The target is nucleoside 2-deoxyribosyltransferase.

Target sequence: MKIFIAGSMSFALEIIKTRKDLEDMGFEADYAPDTHDCFEKPHLKLNEDMDHCERTDIMKSCMDIQENCDAILLLNHPKDGTHGYIGSHSLIELGLAYYLKQKIFLLYPPPPKETARYWVEVMHMKPIILNGDISKIKERLKV

Starting minibinder: QSEIDQLEAEVRRLFRLVIMLLEELSDASRNASQGGASEEARRRAEAEKEQLRQQIARPSAQAREARQRLAQAAREEQQQ

Modelled complex:
């Protein structure tokens, strides 16, 4: 079982730690190929740089990695005062996971319906909400 | 530019230190979960894990702080 780890590059350290935790559980895990560069070089804003994104073909590169996974784990940590933060790139990744019939895990509940326009779409995808405990993945990915 | 270069190097150093410590923690976690180990061996492995978690906390906070300073320094230079 291979898990794609998604989240804001603000959480790059959490993403990398989570990869290790998942590997210790016996899973394979991967994340966006530019995660390390995005953390180390925040001033270059690589995710917003069209030349960088085109040169690396970041959308296809990320989707190719995700396509080879069996599940997605979105690390929706609090960001900018929003609990359960889900960015626009993460929404695209959730949609792809849904289309590919991957299991969808959220670390925390999404933001309240009253404040998140995407709430219905995300909840329609029937994500499994871990409430901070990734060890629950082992119970849900048994085949 | 010299401040930005210094901050880039600091972020890179701290980030790579955290990655190395996370690898050590992963190794310790595997040792703690090995079957057949004596109770004393498991206690030592759990103590090593806890010590590594404590060792990771400070460099992690320092990496985040340095990253924030780098982003701020670059914004300030761009506004001048």

Every structure and outcome here comes from computer prediction, with nothing measured in the lab.

## Variant 1: A71V

A71, on the binder's second helix, has no consistent contact with the target. The A71V mutant should bind more avidly than the starting design, and it becomes the running best. V71 rests against target P42. The larger, branched side chain probably spans a gap that alanine leaves open, burying part of the proline's nonpolar ring.

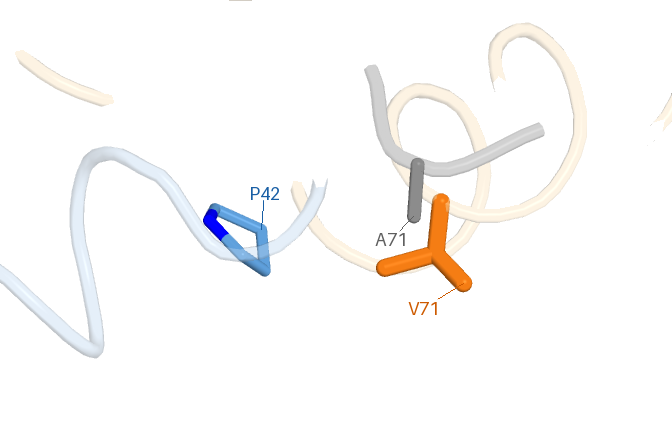
A71V beside target P42, with the old side chain in gray, the new one in orange and the target's residues in blue. These views use one predicted model apiece and draw its polar contacts as dashes; a bond that most other predictions lack is treated as absent in the text.

## Variant 2: F15R, E23Y, S29A, A63L

On the binder's first helix, F15 nestles among target L13, I16, H36, F39 and E40, E23 forms a salt bridge with target K20, and S29 hydrogen-bonds to target D24. On the second, A63 touches target F39.

With these swaps, affinity will probably decrease sharply, so they are dropped. The model finds no reliable placement for the binder. Putting charged arginine into F15's largely hydrophobic site is a likely cause, though the other swaps may share the blame.

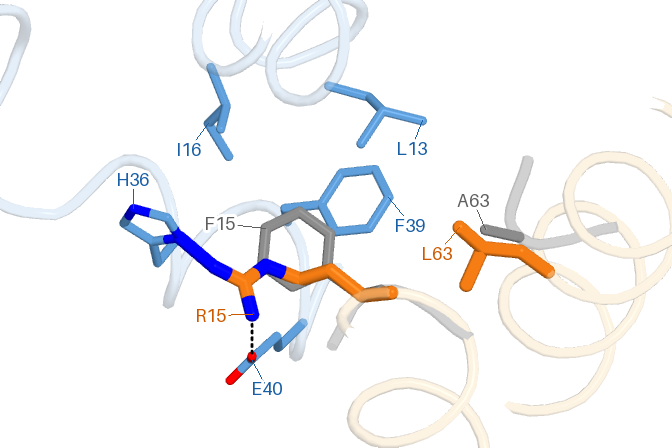
F15R and A63L with target L13, I16, H36, F39 and E40.

## Variant 3: R53E

Binder R53, on the second helix, makes no lasting contact with the target. The thing to know about R53E is that it is predicted to strengthen the interaction, and it joins V71 in the running best. E53 stays clear of the target too, so contacts don't explain the gain. The charge reversal might suit this arginine-rich helix, but that is a guess.

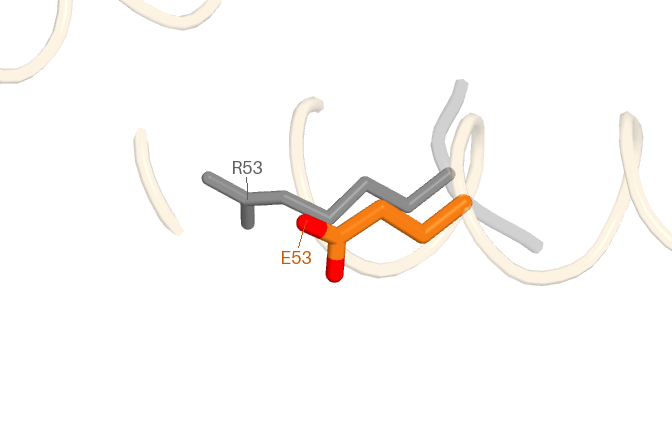
R53E, with no target residue near enough to draw.

## Variant 4: I19D, E23D, R67L, V71Y

Binder I19 lies against target I16, and binder E23 pairs with target K20. R67 hydrogen-bonds to the backbone of target C38 and F39 while leaning on F39 and P42, and V71 also meets P42.

This mutant should bind far less avidly than the running best, and it is discarded. Its docking is too uncertain to read contacts from. Leucine cannot donate arginine's side-chain hydrogen bonds, and aspartate is a poor partner for isoleucine, but the individual costs cannot be separated here.

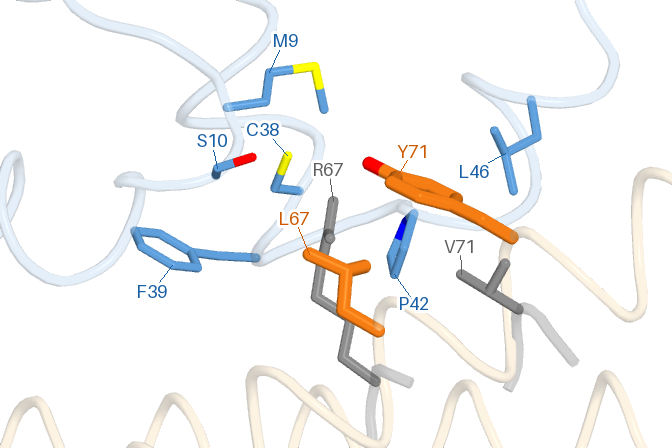
R67L and V71Y with target M9, S10, C38, F39, P42 and L46.

## Variant 5: E8M, L70D

These binder residues approach target H43 from different helices. E8 touches and hydrogen-bonds to it, while L70 covers both H43 and neighboring P42.

Affinity will probably fall steeply with this pair, and neither swap is kept. No dependable binding arrangement emerges. Methionine gives up a good hydrogen-bond acceptor, and aspartate puts a charge where leucine offered a greasy surface; either could matter.

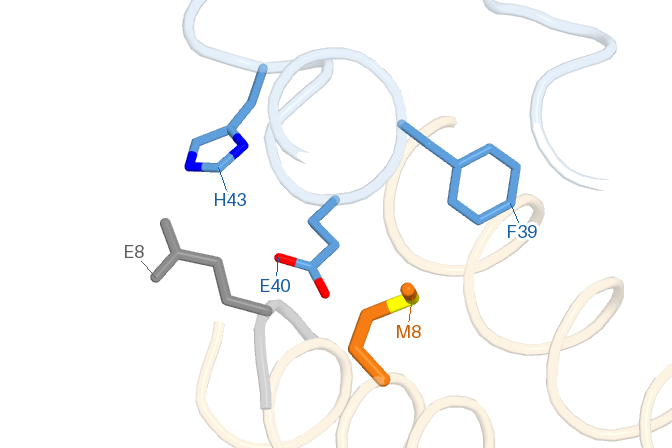
E8M, laid onto the earlier design's pose, with target F39, E40 and H43.

## Variant 6: S26K

Binder S26, on the first helix, touches target K20 and hydrogen-bonds to target D24. S26K is predicted to weaken the interaction greatly, so serine stays.

K26 forms a salt bridge with the target's own E23, but the K20 and D24 contacts disappear. The site seems to suit a short polar side chain, and a long cation beside K20 may be unwelcome. A new salt bridge need not repay what it displaces.

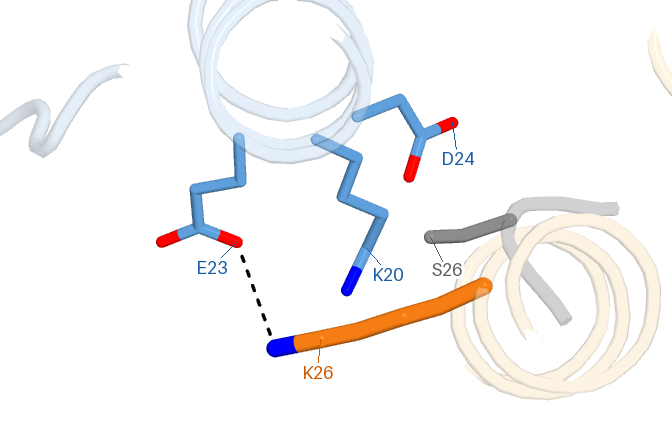
S26K with target K20, E23 and D24.

## Variant 7: L70N

Binder L70 sits against the rings of target P42 and H43. The L70N mutant should bind much less avidly than the running best, which keeps its leucine. The model cannot settle on a bound position. Asparagine is close to leucine in size but polar, so the result suggests that this spot needs hydrophobic cover. It also makes L70D a stronger suspect in variant 5.

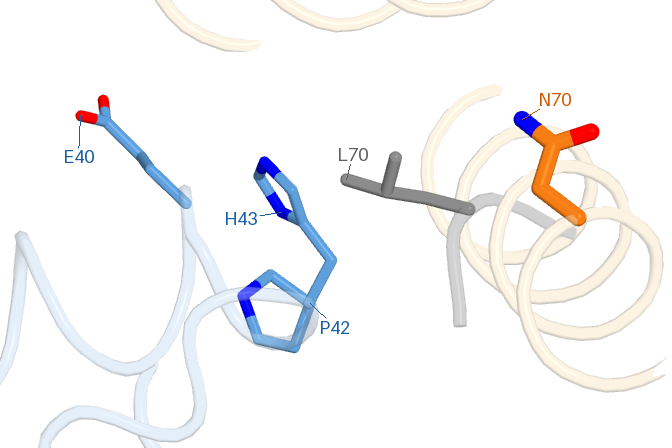
L70N, laid onto the earlier design's pose, with target E40, P42 and H43.

## Variant 8: E23D

Binder E23 makes a salt bridge with target K20. With E23D, affinity will probably stay about where it is, and the running best is unchanged. D23 keeps the bridge, presumably because the flexible lysine can reach a shorter acid. This swap is therefore unlikely to explain variant 4 by itself.

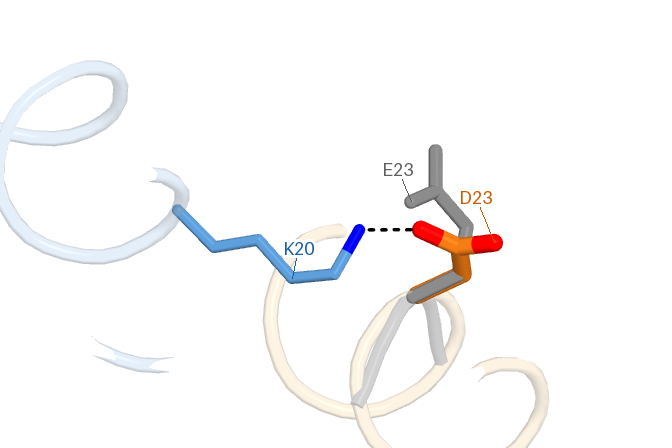
E23D with target K20.

## Variant 9: R67G

Binder R67 reaches from the second helix to the backbone of target C38 and F39, and lies along F39 and P42. The thing to know about R67G is that it severely weakens the predicted interaction, and it is set aside. No trustworthy complex is modelled. Glycine removes both the hydrogen-bonding tip and the nonpolar stalk, and it may also loosen the helix.

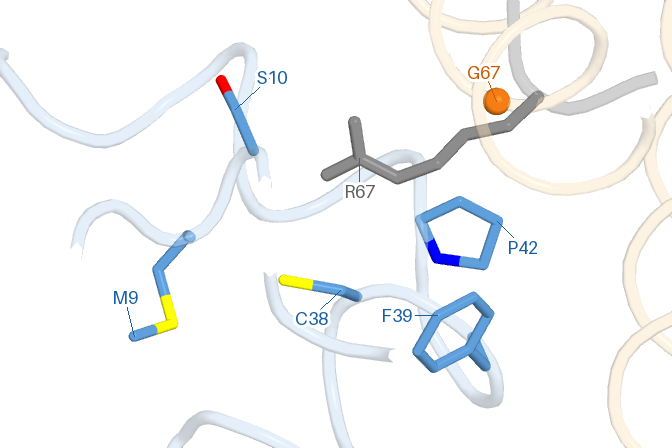
R67G with target M9, S10, C38, F39 and P42.

## Variant 10: R67Y

Here tyrosine replaces the same binder arginine, with its hydrogen bonds to the target backbone and its contact with F39 and P42. The R67Y mutant should bind far less avidly than the running best, so R67 remains. The binder's placement is again uncertain. Bulk alone is apparently insufficient: a rigid ring with a hydroxyl is a poor imitation of arginine's flexible reach and array of donors.

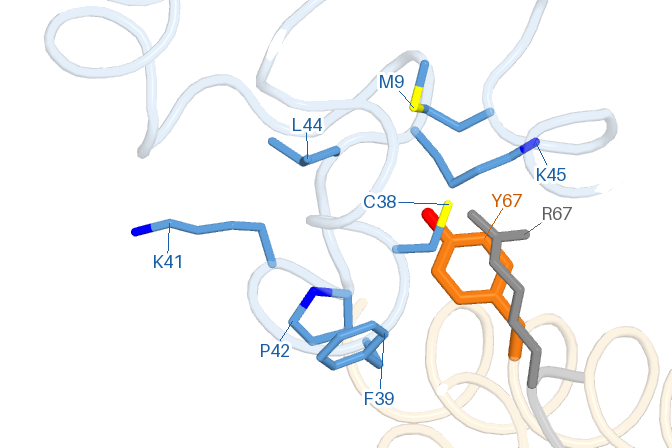
R67Y with target M9, C38, F39, K41, P42, L44 and K45.

## Variant 11: E8Y

Binder E8, early in the first helix, touches target H43 and hydrogen-bonds to it. With E8Y, affinity will probably hold roughly steady, and the swap is not carried forward.

Y8 loses the hydrogen bond but spreads across target E40, K41 and H43. Elsewhere, binder I4 gains contact with target H43, and binder R64 with target F11. The added surface plausibly offsets the lost bond, so an acid is not the only option here.

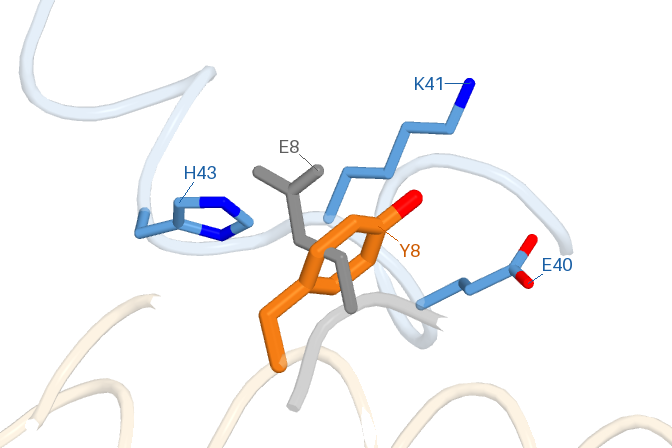
E8Y with target E40, K41 and H43.

## Variant 12: V11Y

Binder V11, on the first helix, fits against target F39 and E40. V11Y is expected to weaken the interaction substantially, and valine is retained.

Y11 hydrogen-bonds to the backbone of target F39 and touches E40 and P42, while binder R67 gains a bond to the backbone of target M9. However, binder F15 loses target H36, binder S26 loses target K20, and binder A63 loses target F39. The big ring probably wedges the binder out of its seat, spoiling the fit well beyond the swap.

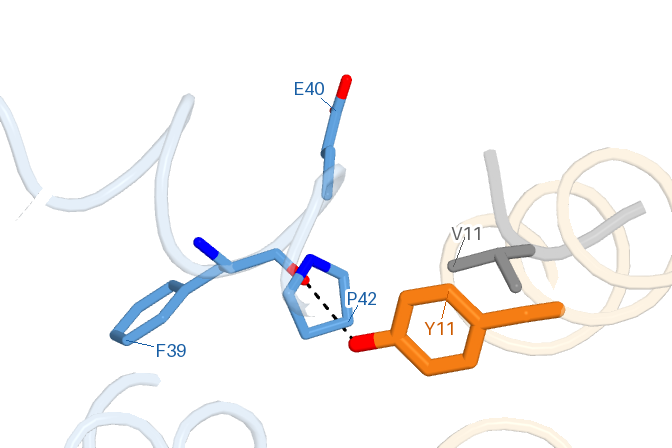
V11Y with target F39, E40 and P42.

## Variant 13: E8A, V11K

Binder E8 supplies a hydrogen bond to target H43, and V11, a helical turn along, touches target F39 and E40. The double mutant should bind much less avidly than the running best and is not kept. The model gives no credible docking.

Lysine might look like a partner for target E40, but it is long and charged where a compact valine fits. Alanine, meanwhile, offers neither glutamate's bond nor tyrosine's surface. Either swap could be responsible.

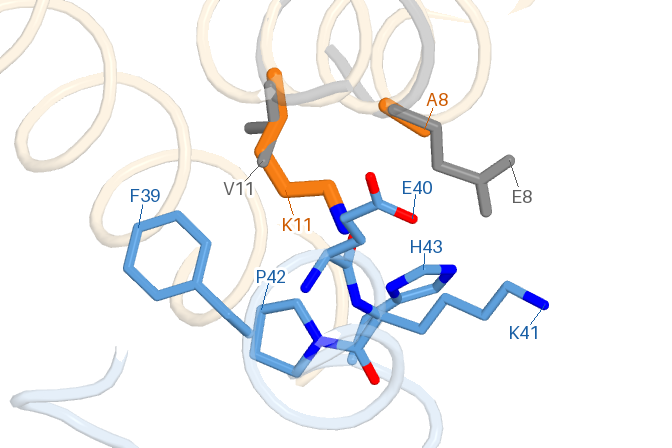
V11K and E8A, laid onto the earlier design's pose, with target F39, E40, K41, P42 and H43.

## Variant 14: R67E

Binder R67 donates hydrogen bonds to the backbone of target C38 and F39 and rests on F39 and P42. In the event of R67E, affinity will probably drop a long way, so arginine stays. No bound arrangement is convincing. Glutamate cannot donate to backbone carbonyls and would tend to repel them. Together with glycine and tyrosine, it points to a need for arginine's particular shape and chemistry.

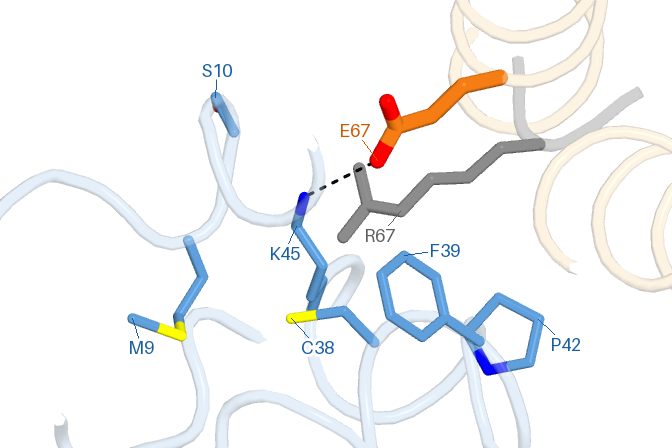
R67E with target M9, S10, C38, F39, P42 and K45.

## Variant 15: I4V, R12K, V18I, E23D

All of these lie on the binder's first helix. I4 grazes target H43, R12 brushes target E40, V18 touches target L13, and E23 pairs with target K20. The thing to know about this set is that it strengthens the predicted interaction, and the whole set enters the running best.

Each new residue keeps its predecessor's contact. Binder V71 now also reaches target H43, while binder R75 comes near the like-charged target K45. Binder V11 loses target F39, binder R16 loses its salt bridge to target E40, and binder R67 loses its bond to target C38.

These mixed changes don't clearly explain the gain. Isoleucine may cover L13 better, but only E23D has been tried alone, and it made little difference.

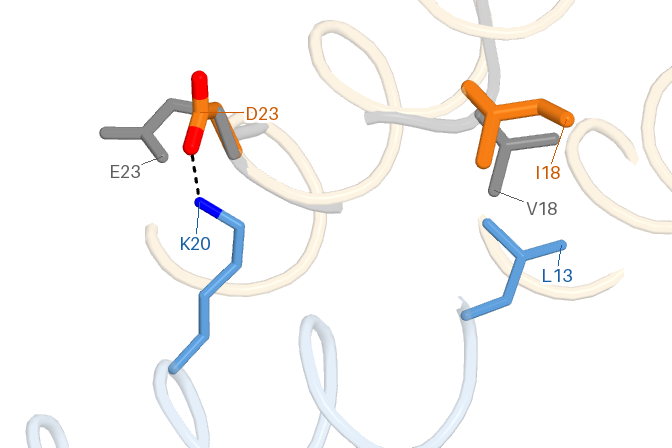
E23D and V18I with target L13 and K20.

## Variant 16: R58A

Binder R58, on the second helix, has no regular partner on the target. The R58A mutant should bind about as well as the running best, and it is not adopted. A58 makes no contact either, as fits a position outside the interface. Given this, removing a distant positive charge is no general recipe for repeating the R53E result.

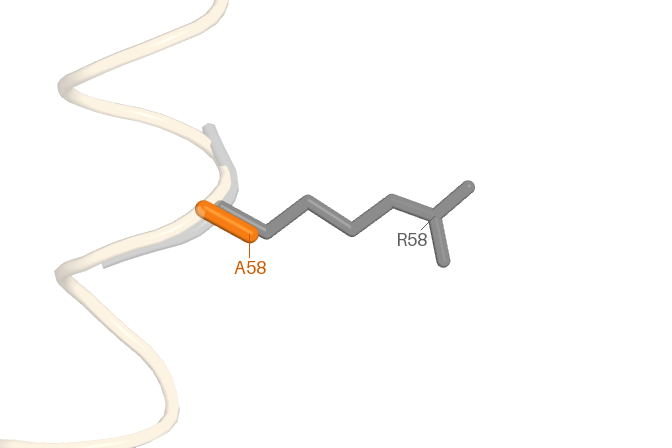
R58A, with no target residue close enough to show.

## Variant 17: E8D, V11F, F15A, L70M

Binder E8 bonds to target H43, and V11 touches target E40. F15 fills the site formed by target L13, I16, H36, F39 and E40, while L70 covers target P42 and H43.

With these swaps, affinity will probably decrease heavily, and none is kept. The model cannot place the binder with any assurance. F15A would empty a broad hydrophobic site, and V11F recalls the bulky V11Y, so both are suspects, although neither is isolated.

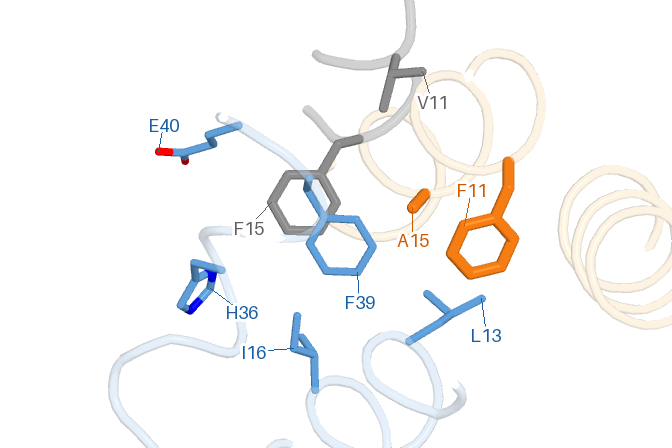
F15A and V11F with target L13, I16, H36, F39 and E40.

## Variant 18: E8Q, K12E, L22N, R30H

Along the binder's first helix, E8 bonds to target H43, K12 skims target E40, L22 lies against target K17 and K20, and R30 forms a salt bridge with target D24. This combination is predicted to weaken the interaction greatly, and it is dropped.

No reliable complex comes out. Possible causes include a new acid near target E40, lost nonpolar cover for the lysines, and a shorter, mostly neutral histidine facing target D24.

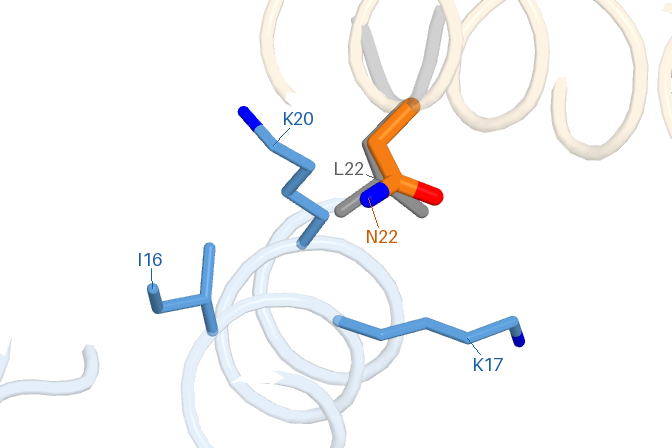
L22N, laid onto the earlier design's pose, with target I16, K17 and K20.

## Variant 19: L22M, G35P

Binder L22 rests on target K17 and K20, whose stalks are nonpolar despite their charged tips. G35, in the loop between the binder's helices, has no persistent target contact. The double mutant should bind more avidly than the running best, and both swaps are kept.

M22 holds on to both lysines and also reaches target L13, while P35 stays off the target. Methionine's flexible reach may extend the hydrophobic contact, and proline may stiffen the loop. The credit cannot be divided between them.

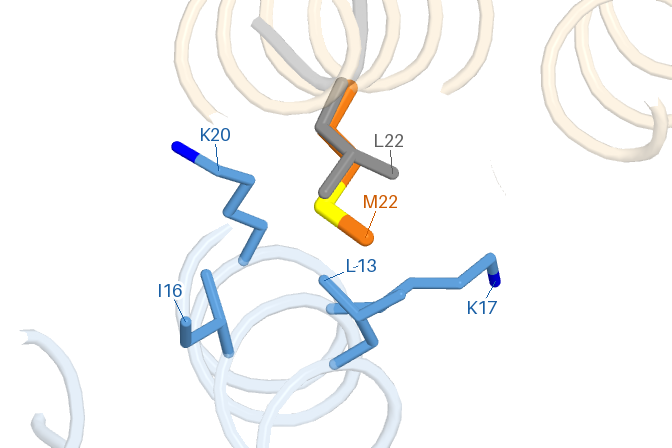
L22M with target L13, I16, K17 and K20.

## What this target wants

Variant 19 is the overall best, carrying I4V, R12K, V18I, L22M, E23D, G35P, R53E and A71V. It is predicted to bind far better than the start, with a confidently modelled interface.

Final sequence: QSEVDQLEAEVKRLFRLIIMLMDELSDASRNASQPGASEEARRRAEAEKEQLEQQIARPSAQAREARQRLVQAAREEQQQ

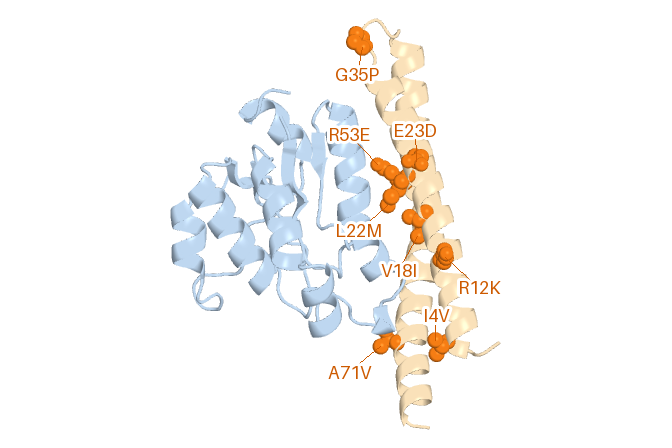
The whole final complex, with the target pale blue, the binder pale orange and side chains that differ from the start as orange spheres.

The predictions favor a hydrophobic stripe on the binder's first helix. F15 sits among target L13, I16, H36, F39 and E40, accompanied by compact V11 and by I18, I19 and M22, which cover target L13, I16, K17 and K20. Support for F15 and those last positions comes from contacts and combined swaps.

On the second helix, they favor arginine at 67, bonded to the backbone of target C38 and F39 in the final model, with nonpolar L70 and V71 over target P42 and H43. Binder A63 against target F39 and binder R64 paired with target E14 persist in the final design.

At the edges, the predictions accept either acid at binder position 23 opposite target K20, and glutamate or tyrosine at 8 beside target H43. They retain small, polar S26 and positively charged R30 facing target D24.

They disfavor replacing binder R67, making position 70 polar, or putting bulk at 11 or lysine at 26, even when the larger side chain gains a bond of its own.